# Fitting a small binder to RusA: a workshop in substitutions

The target is the crossover junction endodeoxyribonuclease RusA from Pasteurellaceae; the sequence shown may be one domain of it.

Target: MVTEVILELPYPPTVNHYWKHTRSGIHYVTAKGKAFQQAVCLLVKNAKQFKGKVALVVDIYPPDKRKRDIDNVFKALFDGLVKSGVIADDSLIDKLTAEKFDAVKGGKVVVRIRELQ

Starting binder: MRFRLGDYTVEIEYEERDGLYYYRVTVYDANGRRIGSLEIADSNRDRAELDARNVRFEAATVEAA

Predicted structure:
Amino acid sequence: MVTEVILELPYPPTVNHYWKHTRSGIHYVTAKGKAFQQAVCLLVKNAKQFKGKVALVVDIYPPDKRKRDIDNVFKALFDGLVKSGVIADDSLIDKLTAEKFDAVKGGKVVVRIRELQ
Amino acid sequence: MRFRLGDYTVEIEYEERDGLYYYRVTVYDANGRRIGSLEIADSNRDRAELDARNVRFEAATVEAA
């Protein structure tokens, strides 16, 4: 039985660096957003796909010491997890634990995923 | 085990400990920069070995995109 999936991912882009809007109101995923999506997809193609409710533990290592809200990474991270198929939908994340650590060069997040119930 | 996938380099490590079967996939870009990794613990040896093998196949499919 697969009990846990642990992903080390590049630091997710912020919402404004992941999506942009055209003057006509259309939004699109930026090159930086697509690079993040590709990294997640490459890593999780062979991972267990969780179909039910999950718990996430997110360890955040910012790329520098600038002030950042702890939840700045969540939108892009959860979108990447859903788009890759490792979780079925972000509404199934019933438990979320996040912790911010010291900065590391380039930044990263470490996501631990386990099935609930 | 290591293999190339276009400009990416993929490393797969396999380990058995405490009755579980672990595999880790690490991906590096063309400049040797670590993009990230995946680690999975599985209680079924045959499934863990198959999943590790499938990483190589799925990485090749991703490169084609």

Every structure here is a computer model, and every verdict on binding is a prediction scored from those modelled interfaces, not a measurement.

## 1. Asp51 to Phe with Glu58 to Ser

Problem: Both residues sit on the binder's helix. One substitution trades a negative charge for a large aromatic ring; the other trades a negative charge for a small polar group. Does losing two acids help?

Solution: The predicted binding is essentially unchanged, so the incumbent stays. The model doesn't settle on a trustworthy placement for either version, so no contact can be credited or blamed. The result says only that the pair makes no visible difference in this setting.

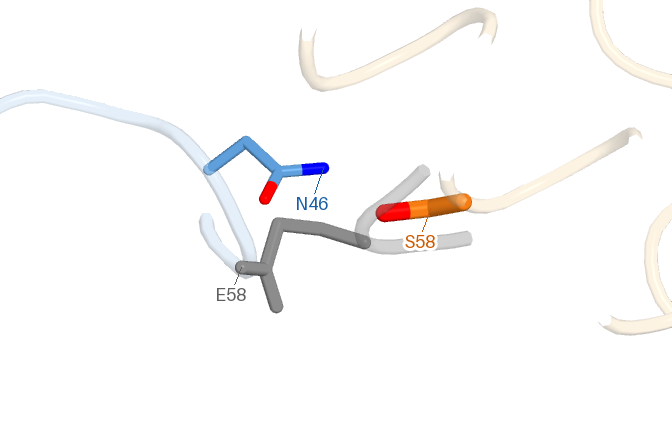
Close-up of Glu58 to Ser, with the old binder laid onto the new pose; the old side chain is gray, the new one orange and target residue Asn46 blue. Here and below, any dashes link polar atoms that lie close in one sampled model; the text counts only contacts that most of the models share.

## 2. Asp51 to Phe alone

Problem: The same helix position takes the same aromatic ring, but Glu58 is left as it was. Does Phe51 do anything by itself?

Solution: Again the modelled interface neither improves nor deteriorates, and the substitution is not kept. Placement remains uncertain before and after, so what either side chain meets on the target can't be read. A ring can cover more surface than an acid, but here there is no sign that it does.

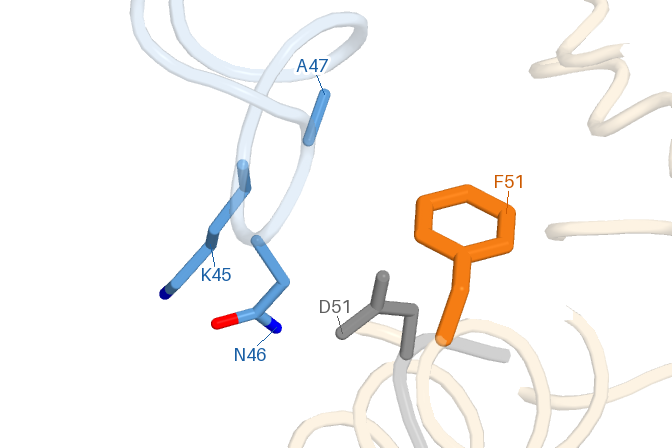
Close-up of Asp51 to Phe, with target residues Lys45, Asn46 and Ala47.

## 3. Leu38 to Phe with Arg47 to Val

Problem: Leu38 lies on the binder's fourth strand and Arg47 on its helix. The strand gains a bulkier greasy side chain, while the helix swaps a long positive one for a short greasy one. Is more hydrophobic character welcome?

Solution: This mutant is expected to be a weaker binder, and the incumbent stands. With no reliable pose on either side of the comparison, the contacts offer no explanation. Nor can the two substitutions be separated: either might carry the loss.

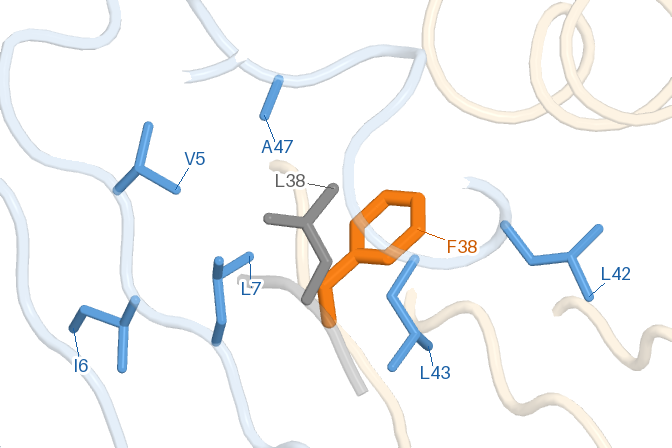
Close-up of Leu38 to Phe, with target residues Val5, Ile6, Leu7, Leu42, Leu43 and Ala47.

## 4. Leu38 to Asn, Glu39 to Gln and Glu58 to Lys

Problem: Now the fourth strand turns more polar at 38 and loses a charge at 39, while the helix reverses its charge at 58. Does this suit the target better?

Solution: The modelled interface deteriorates, and nothing is carried forward. The binder still has no dependable position on the target, so the cause stays open among the three changes. Position 38 has now been part of two losing mutants, one with a larger greasy residue and one with a polar residue, each time in company.

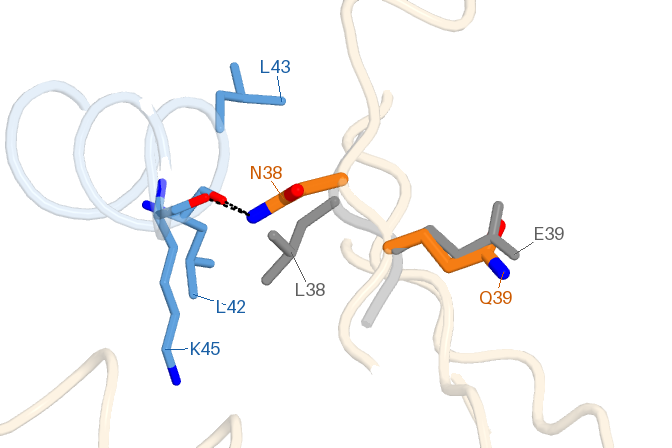
Close-up of Leu38 to Asn and Glu39 to Gln, with the old binder laid onto the new pose and target residues Leu42, Leu43 and Lys45.

## 5. Leu38 to Lys with Glu39 to Met

Problem: The same two neighbouring strand positions change again. Position 38 receives a long positive side chain, and 39 exchanges its negative charge for a flexible greasy one. Can the strand take this?

Solution: There is no real change in predicted binding, so the incumbent is retained. Without a settled pose, it isn't possible to say whether Lys38 or Met39 faces the target at all. A tie also leaves room for one substitution to help while the other harms.

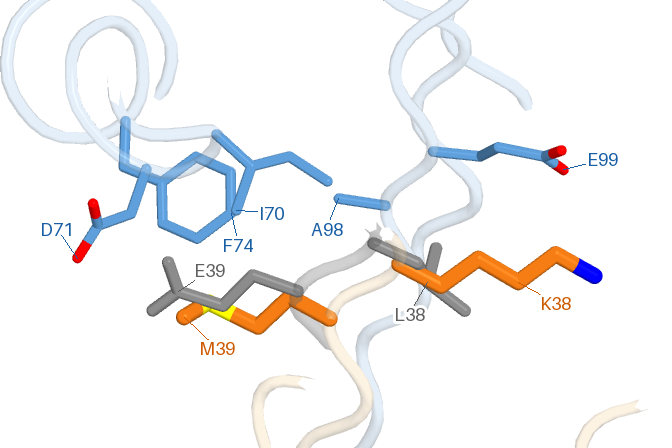
Close-up of Leu38 to Lys and Glu39 to Met, with the old binder laid onto the new pose and target residues Ile70, Asp71, Phe74, Ala98 and Glu99.

## 6. Val25 to Gln, Leu38 to Thr and Asp51 to Phe

Problem: Val25 is on the third strand, Leu38 on the fourth and Asp51 on the helix. Two greasy strand residues become polar, and the helix takes the aromatic ring tried before. What does the combination do?

Solution: The modelled interface improves, and all three substitutions join the incumbent. A readable pose now appears. Thr38 packs against the target's Leu7 and its side chain hydrogen-bonds to the backbone of target Leu43. Phe51 rests on target Asn46 and Ala47, while Gln25 lightly meets Leu42 and Leu43. Since Phe51 alone left the same starting design unmoved, the gain presumably needs at least one of the strand changes, though which one is not isolated.

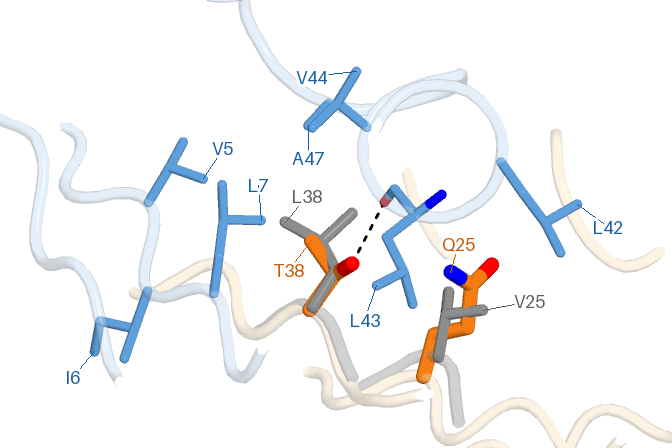
Close-up of Leu38 to Thr and Val25 to Gln, with target residues Val5, Ile6, Leu7, Leu42, Leu43, Val44 and Ala47.

## 7. Ala41 to Ile

Problem: Ala41 is on the fourth strand. Ile is much larger and greasier. Does the extra bulk pay here?

Solution: Predicted binding holds level, and Ala41 stays. Residue 41 keeps its backbone-to-backbone hydrogen bond with target Glu4 either way. Elsewhere, Ser37, Ser43 and Arg47 gain hydrogen bonds to Glu8, the Val2 backbone and Thr3, while Glu39, Ile40 and Val55 lose packing on Ile6, Val5 and Asn46. These gains and losses may roughly cancel.

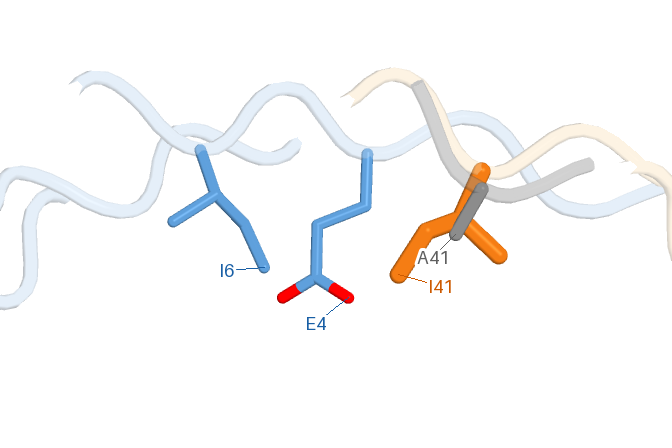
Close-up of Ala41 to Ile, with target residues Glu4 and Ile6.

## 8. Ile40 to Asn, Asp42 to Ala and Arg47 to Leu

Problem: Two fourth-strand residues and one helix residue change together: greasy to polar at 40, charged to small at 42, and positive to greasy at 47. Can the interface absorb such a swap of character?

Solution: It is expected to be a far weaker binder, and the incumbent remains. In the incumbent, Ile40 packs on target Val5 and Ala47, Asp42 hydrogen-bonds to and packs on Thr3, and Arg47 lightly meets Met1 and Thr3. In the mutant the confident placement is gone, and these contacts with it. Ala42 cannot replace the side-chain hydrogen bond, a likely part of the loss, but the three effects are not separated.

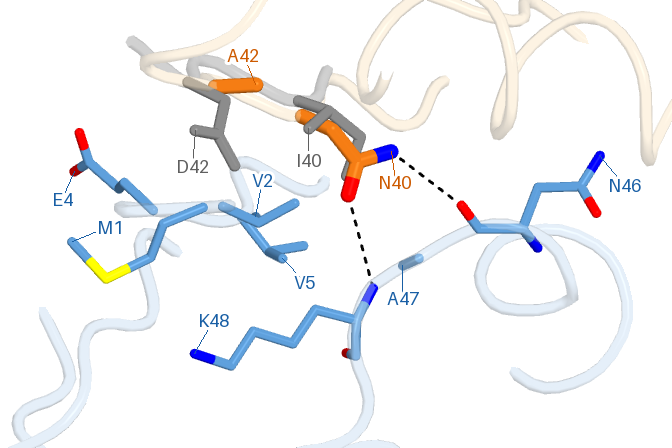
Close-up of Ile40 to Asn and Asp42 to Ala, with target residues Met1, Val2, Glu4, Val5, Asn46, Ala47 and Lys48.

## 9. Asn44 to Asp

Problem: Asn44 sits in the loop after the fourth strand. Asp has nearly the same size but adds a negative charge. Does the charge matter here?

Solution: Hardly at all: the mutant is predicted to match the incumbent, which is kept. Asn44 has no lasting contact with the target, and Asp44 only grazes Met1. A position so lightly involved plausibly has little influence.

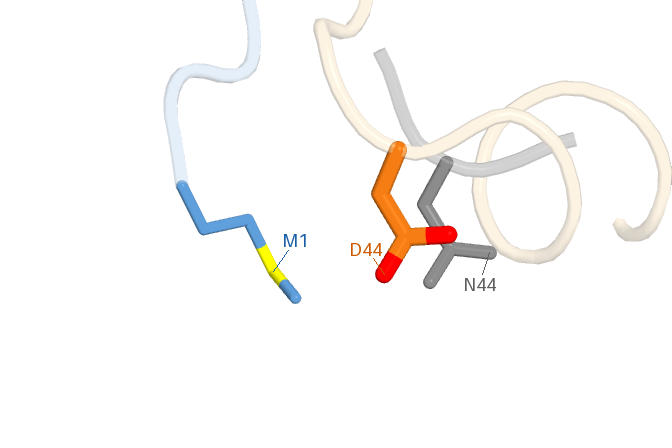
Close-up of Asn44 to Asp, with target residue Met1.

## 10. Thr38 to Ala

Problem: Thr38, on the fourth strand, is cut back to Ala, losing its hydroxyl and some bulk. How much does that small side chain contribute?

Solution: Enough that the modelled interface deteriorates, so Thr38 stays. It had packed on target Leu7 and hydrogen-bonded through its side chain to the Leu43 backbone. Ala cannot make that hydrogen bond, and the model no longer places the binder with confidence. As the only substitution made, this one can be held responsible for the predicted loss.

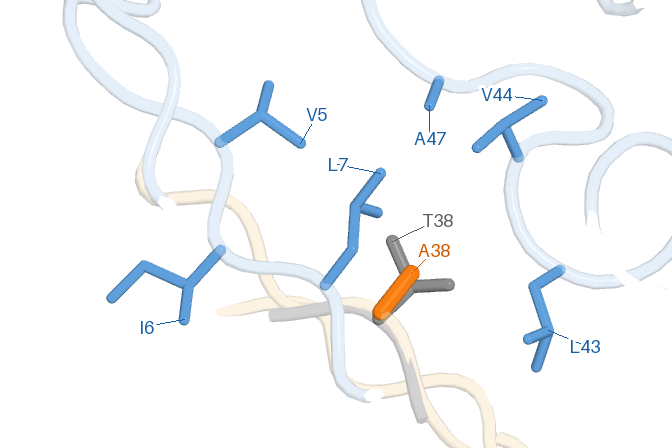
Close-up of Thr38 to Ala, with target residues Val5, Ile6, Leu7, Leu43, Val44 and Ala47.

## 11. Gly36 to Arg, Ser43 to Asn and Asn54 to Glu

Problem: Gly36 is on the fourth strand, Ser43 in the loop after it and Asn54 on the helix. All three receive larger side chains, two of them charged. Is there room?

Solution: A much weaker binder is expected, and no substitution is adopted. Before the change, Gly36 lies lightly against target Glu8 and Leu43, Ser43 packs on Met1, and Asn54 packs on Asn46. Afterwards no reliable pose survives. Added bulk at close-fitting spots may be the trouble, but the mutant can't show which spot matters most.

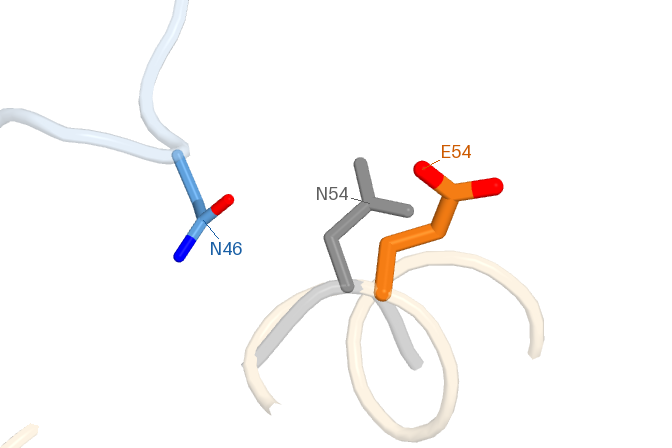
Close-up of Asn54 to Glu, with the variant laid onto the earlier design's pose and target residue Asn46.

## 12. Gln25 to Asn, Arg34 to Met and Arg47 to Ile

Problem: On the third strand, Gln25 becomes one carbon shorter. Arg34, in the loop before the fourth strand, and Arg47, on the helix, both lose their positive charge. Are those charges needed?

Solution: The modelled interface deteriorates badly, and the incumbent holds. Arg34 had formed a salt bridge with target Glu8, which uncharged Met cannot do; that is a plausible contributor. Gln25 had touched Leu42 and Leu43, and Arg47 had touched Met1 and Thr3, all lightly. The mutant has no dependable pose, and the shares of blame remain unknown.

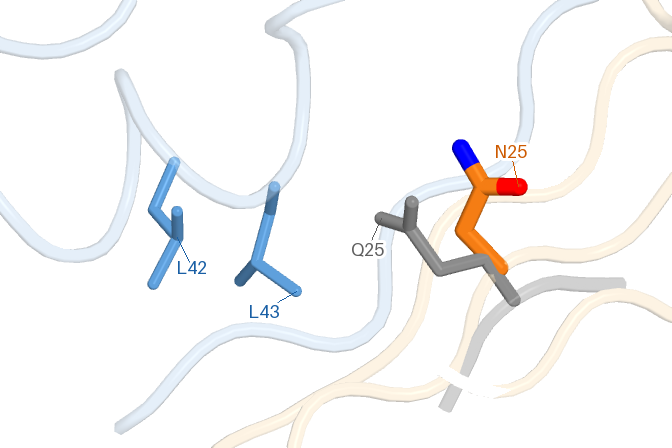
Close-up of Gln25 to Asn, with target residues Leu42 and Leu43.

## 13. Val27 to Ile, Gly36 to Ala and Ala41 to Gly

Problem: These are three small adjustments on the third and fourth strands: one carbon added at 27, one added at 36 and one removed at 41. Can such modest edits matter?

Solution: Together they matter greatly, as this mutant is expected to be a far weaker binder and is set aside. Val27 had packed on target Leu42 and Leu43, Gly36 had lain close to Glu8 and Leu43, and Ala41 had paired backbone to backbone with Glu4. None of this can be traced in the mutant, whose placement is uncertain. The fit may be tight here, but no single change can be singled out.

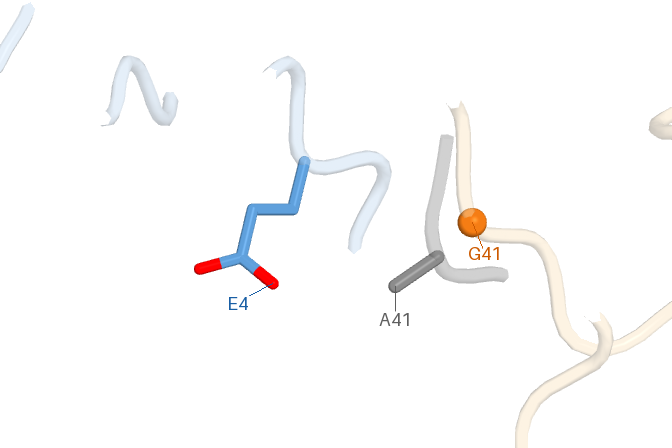
Close-up of Ala41 to Gly, with target residue Glu4.

## 14. Leu5 to Met with Asn54 to Gly

Problem: Leu5, on the first strand, becomes a more flexible greasy residue, and Asn54, on the helix, loses its side chain altogether. Does trimming the helix cost anything?

Solution: On the contrary, the modelled interface improves by a wide margin, and both substitutions enter the incumbent. The contacts do not account for it. Met5 grazes target Leu42 just as Leu5 did, and Gly54 meets Asn46 more lightly than Asn54 did. The credit belongs to the pair until each is tried alone.

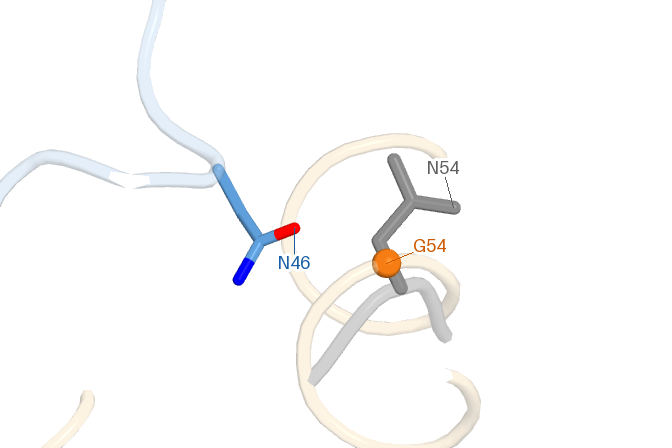
Close-up of Asn54 to Gly, with target residue Asn46.

## 15. Arg34 to Glu with Ala41 to Pro

Problem: The loop residue 34 has its charge reversed, and the fourth strand receives Pro, which lacks the backbone hydrogen that other residues offer. What follows?

Solution: Predicted binding falls sharply, and the incumbent is unchanged. Where Arg34 had a salt bridge with target Glu8, Glu34 sets two negative charges near each other, which likely repel. Pro41 packs on Glu4 but loses the backbone hydrogen bond. Asp42 also lets go of Thr3, and Phe51 of Ala47. Both substitutions are suspects.

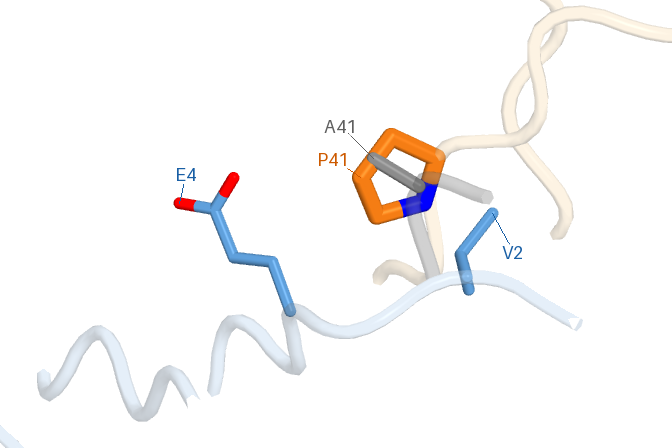
Close-up of Ala41 to Pro, with target residues Val2 and Glu4.

## 16. Arg34 to Lys, Ala41 to Gly and Asp42 to Trp

Problem: The loop keeps its positive charge in a different side chain, while on the fourth strand 41 shrinks and 42 swaps an acid for a large aromatic. Is keeping the charge enough?

Solution: It is not, since the mutant is expected to be much weaker, and the incumbent stays. Lys34 preserves the salt bridge with target Glu8, and Gly41 bonds backbone to backbone with Thr3 and Glu4. Trp42, however, packs on Val2 and gives up Asp42's hydrogen bond to Thr3, a possible reason for the drop. Leu20, Tyr22 and Ile40 pick up new contacts with Thr3, Glu4 and Val2, while Phe51 loses Ala47.

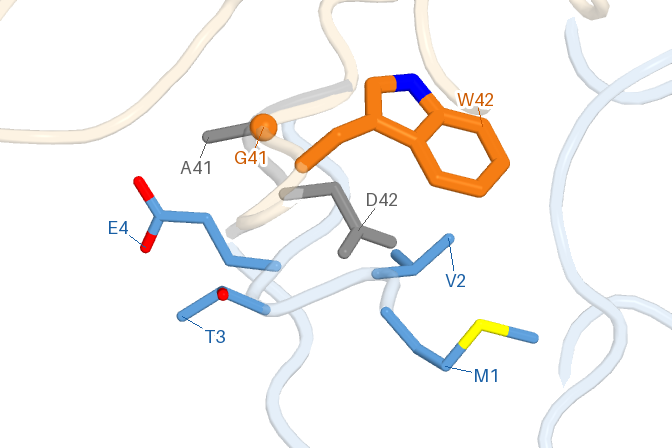
Close-up of Ala41 to Gly and Asp42 to Trp, with target residues Met1, Val2, Thr3 and Glu4.

## 17. Arg34 to Phe with Thr38 to Ile

Problem: A positive loop residue becomes aromatic, and a polar strand residue becomes greasy. Can hydrophobic packing replace polar contacts?

Solution: Not in this model, where the interface deteriorates severely and neither substitution is kept. Ile38 packs widely, on target Val5, Leu7, Leu43 and Val44, and Phe34 packs on Glu8. Yet the salt bridge to Glu8 and the side-chain hydrogen bond to the Leu43 backbone are gone, and the added packing apparently doesn't repay them. Ile40 and Asp42 also lose packing on Val5 and Thr3.

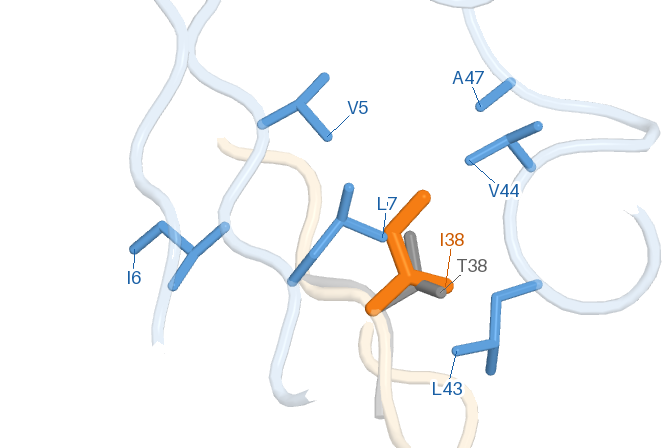
Close-up of Thr38 to Ile, with target residues Val5, Ile6, Leu7, Leu43, Val44 and Ala47.

## 18. Ile40 to Val

Problem: A fourth-strand residue loses a single carbon but stays greasy and branched. Is the smaller version any different?

Solution: It is expected to be a stronger binder, and Val40 is carried forward. This is a lone substitution, so the predicted gain is its own. The contacts don't explain it: Ile40 packs on target Val5 and Ala47, whereas Val40 only lightly meets Glu4, Val5 and Ala47.

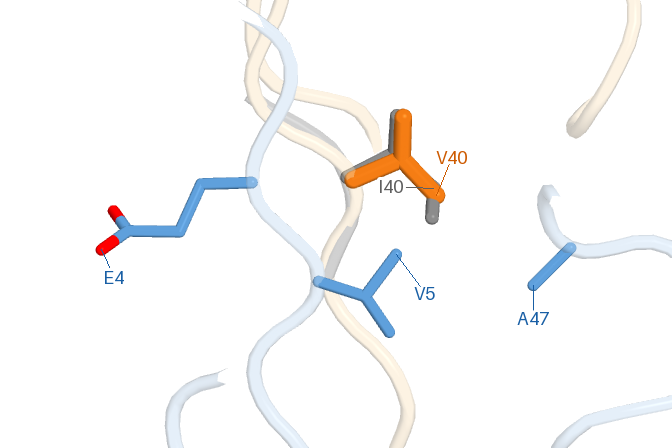
Close-up of Ile40 to Val, with target residues Glu4, Val5 and Ala47.

## 19. Ala41 to Ile with Glu63 to Asn

Problem: Ile returns to position 41 on the fourth strand, now beside Val40, and Glu63 near the end of the helix loses its charge. Does the larger residue fare differently in this background?

Solution: This time the modelled interface improves, and both substitutions are adopted. Ile41 keeps the backbone hydrogen bond with target Glu4 and also packs on Glu4 and Ile6, so added greasy contact may help. Ser43 gains packing on Val2, while Glu39 loses Ile6. Residue 63 has no steady contact before or after, but its share remains untested.

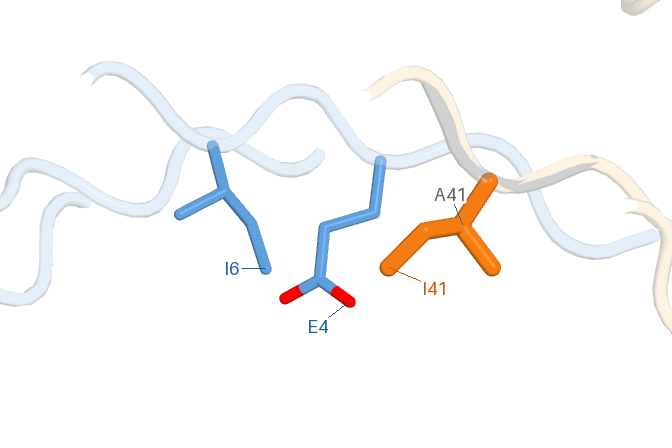
Close-up of Ala41 to Ile, with target residues Glu4 and Ile6.

## The final design

The last incumbent is the overall best, with a confidently modelled interface and far stronger predicted binding than the starting design. It carries Met5, Gln25, Thr38, Val40, Ile41, Phe51, Gly54 and Asn63.

Final binder: MRFRMGDYTVEIEYEERDGLYYYRQTVYDANGRRIGSTEVIDSNRDRAELFARGVRFEAATVNAA

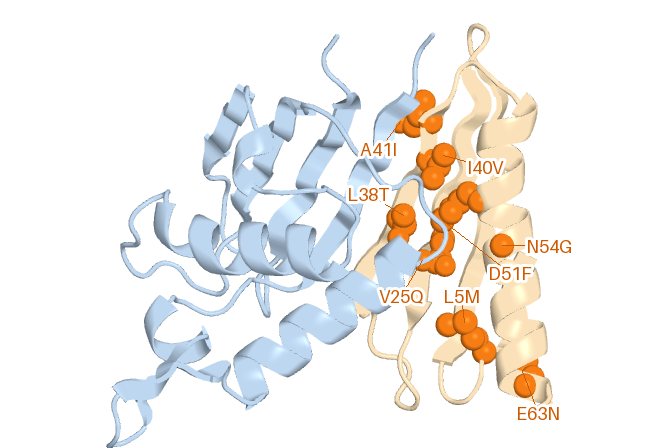
The whole final complex, with the target pale blue, the binder pale orange and the side chains that differ from the start shown as orange spheres.

## What this target wants from a binder

The predictions favor a fourth strand that pairs with the target's strand from Thr3 to Glu8. In the final model, Ser37, Glu39 and Ile41 make backbone hydrogen bonds with Glu8, Ile6 and Glu4. Pro at 41 is best avoided, though it was tried only alongside a charge reversal.

Position 38 wants a small side chain that can both pack and hydrogen-bond: Thr beats Ala in a direct comparison, and Ile fails in company. Position 40 favors Val over Ile. At 41, Ile is neutral in one background and part of a gain in another, so its value seems to depend on its surroundings.

Charge should be matched. Arg34 faces target Glu8, and replacements that lose or reverse its charge all appear in much weaker mutants. Lys keeps the salt bridge but also sits in a losing combination. Asp42 suits Thr3, and both Ala and Trp there accompany large losses. Glu58 ends up in a salt bridge with Lys45, although its early replacements were judged without a reliable pose.

Around target Leu43, the final model uses Gln25 for a hydrogen bond and Val27 for packing. On the helix, Phe51 covers Asn46 and Ala47, and Arg47 packs on Met1; greasy substitutes for Arg47 appear only in losing groups. Gly54 is favored together with Met5, for reasons the contacts leave unclear. Bulk at Gly36 is a risk, though never tested alone, while loop position 44 seems tolerant of Asp.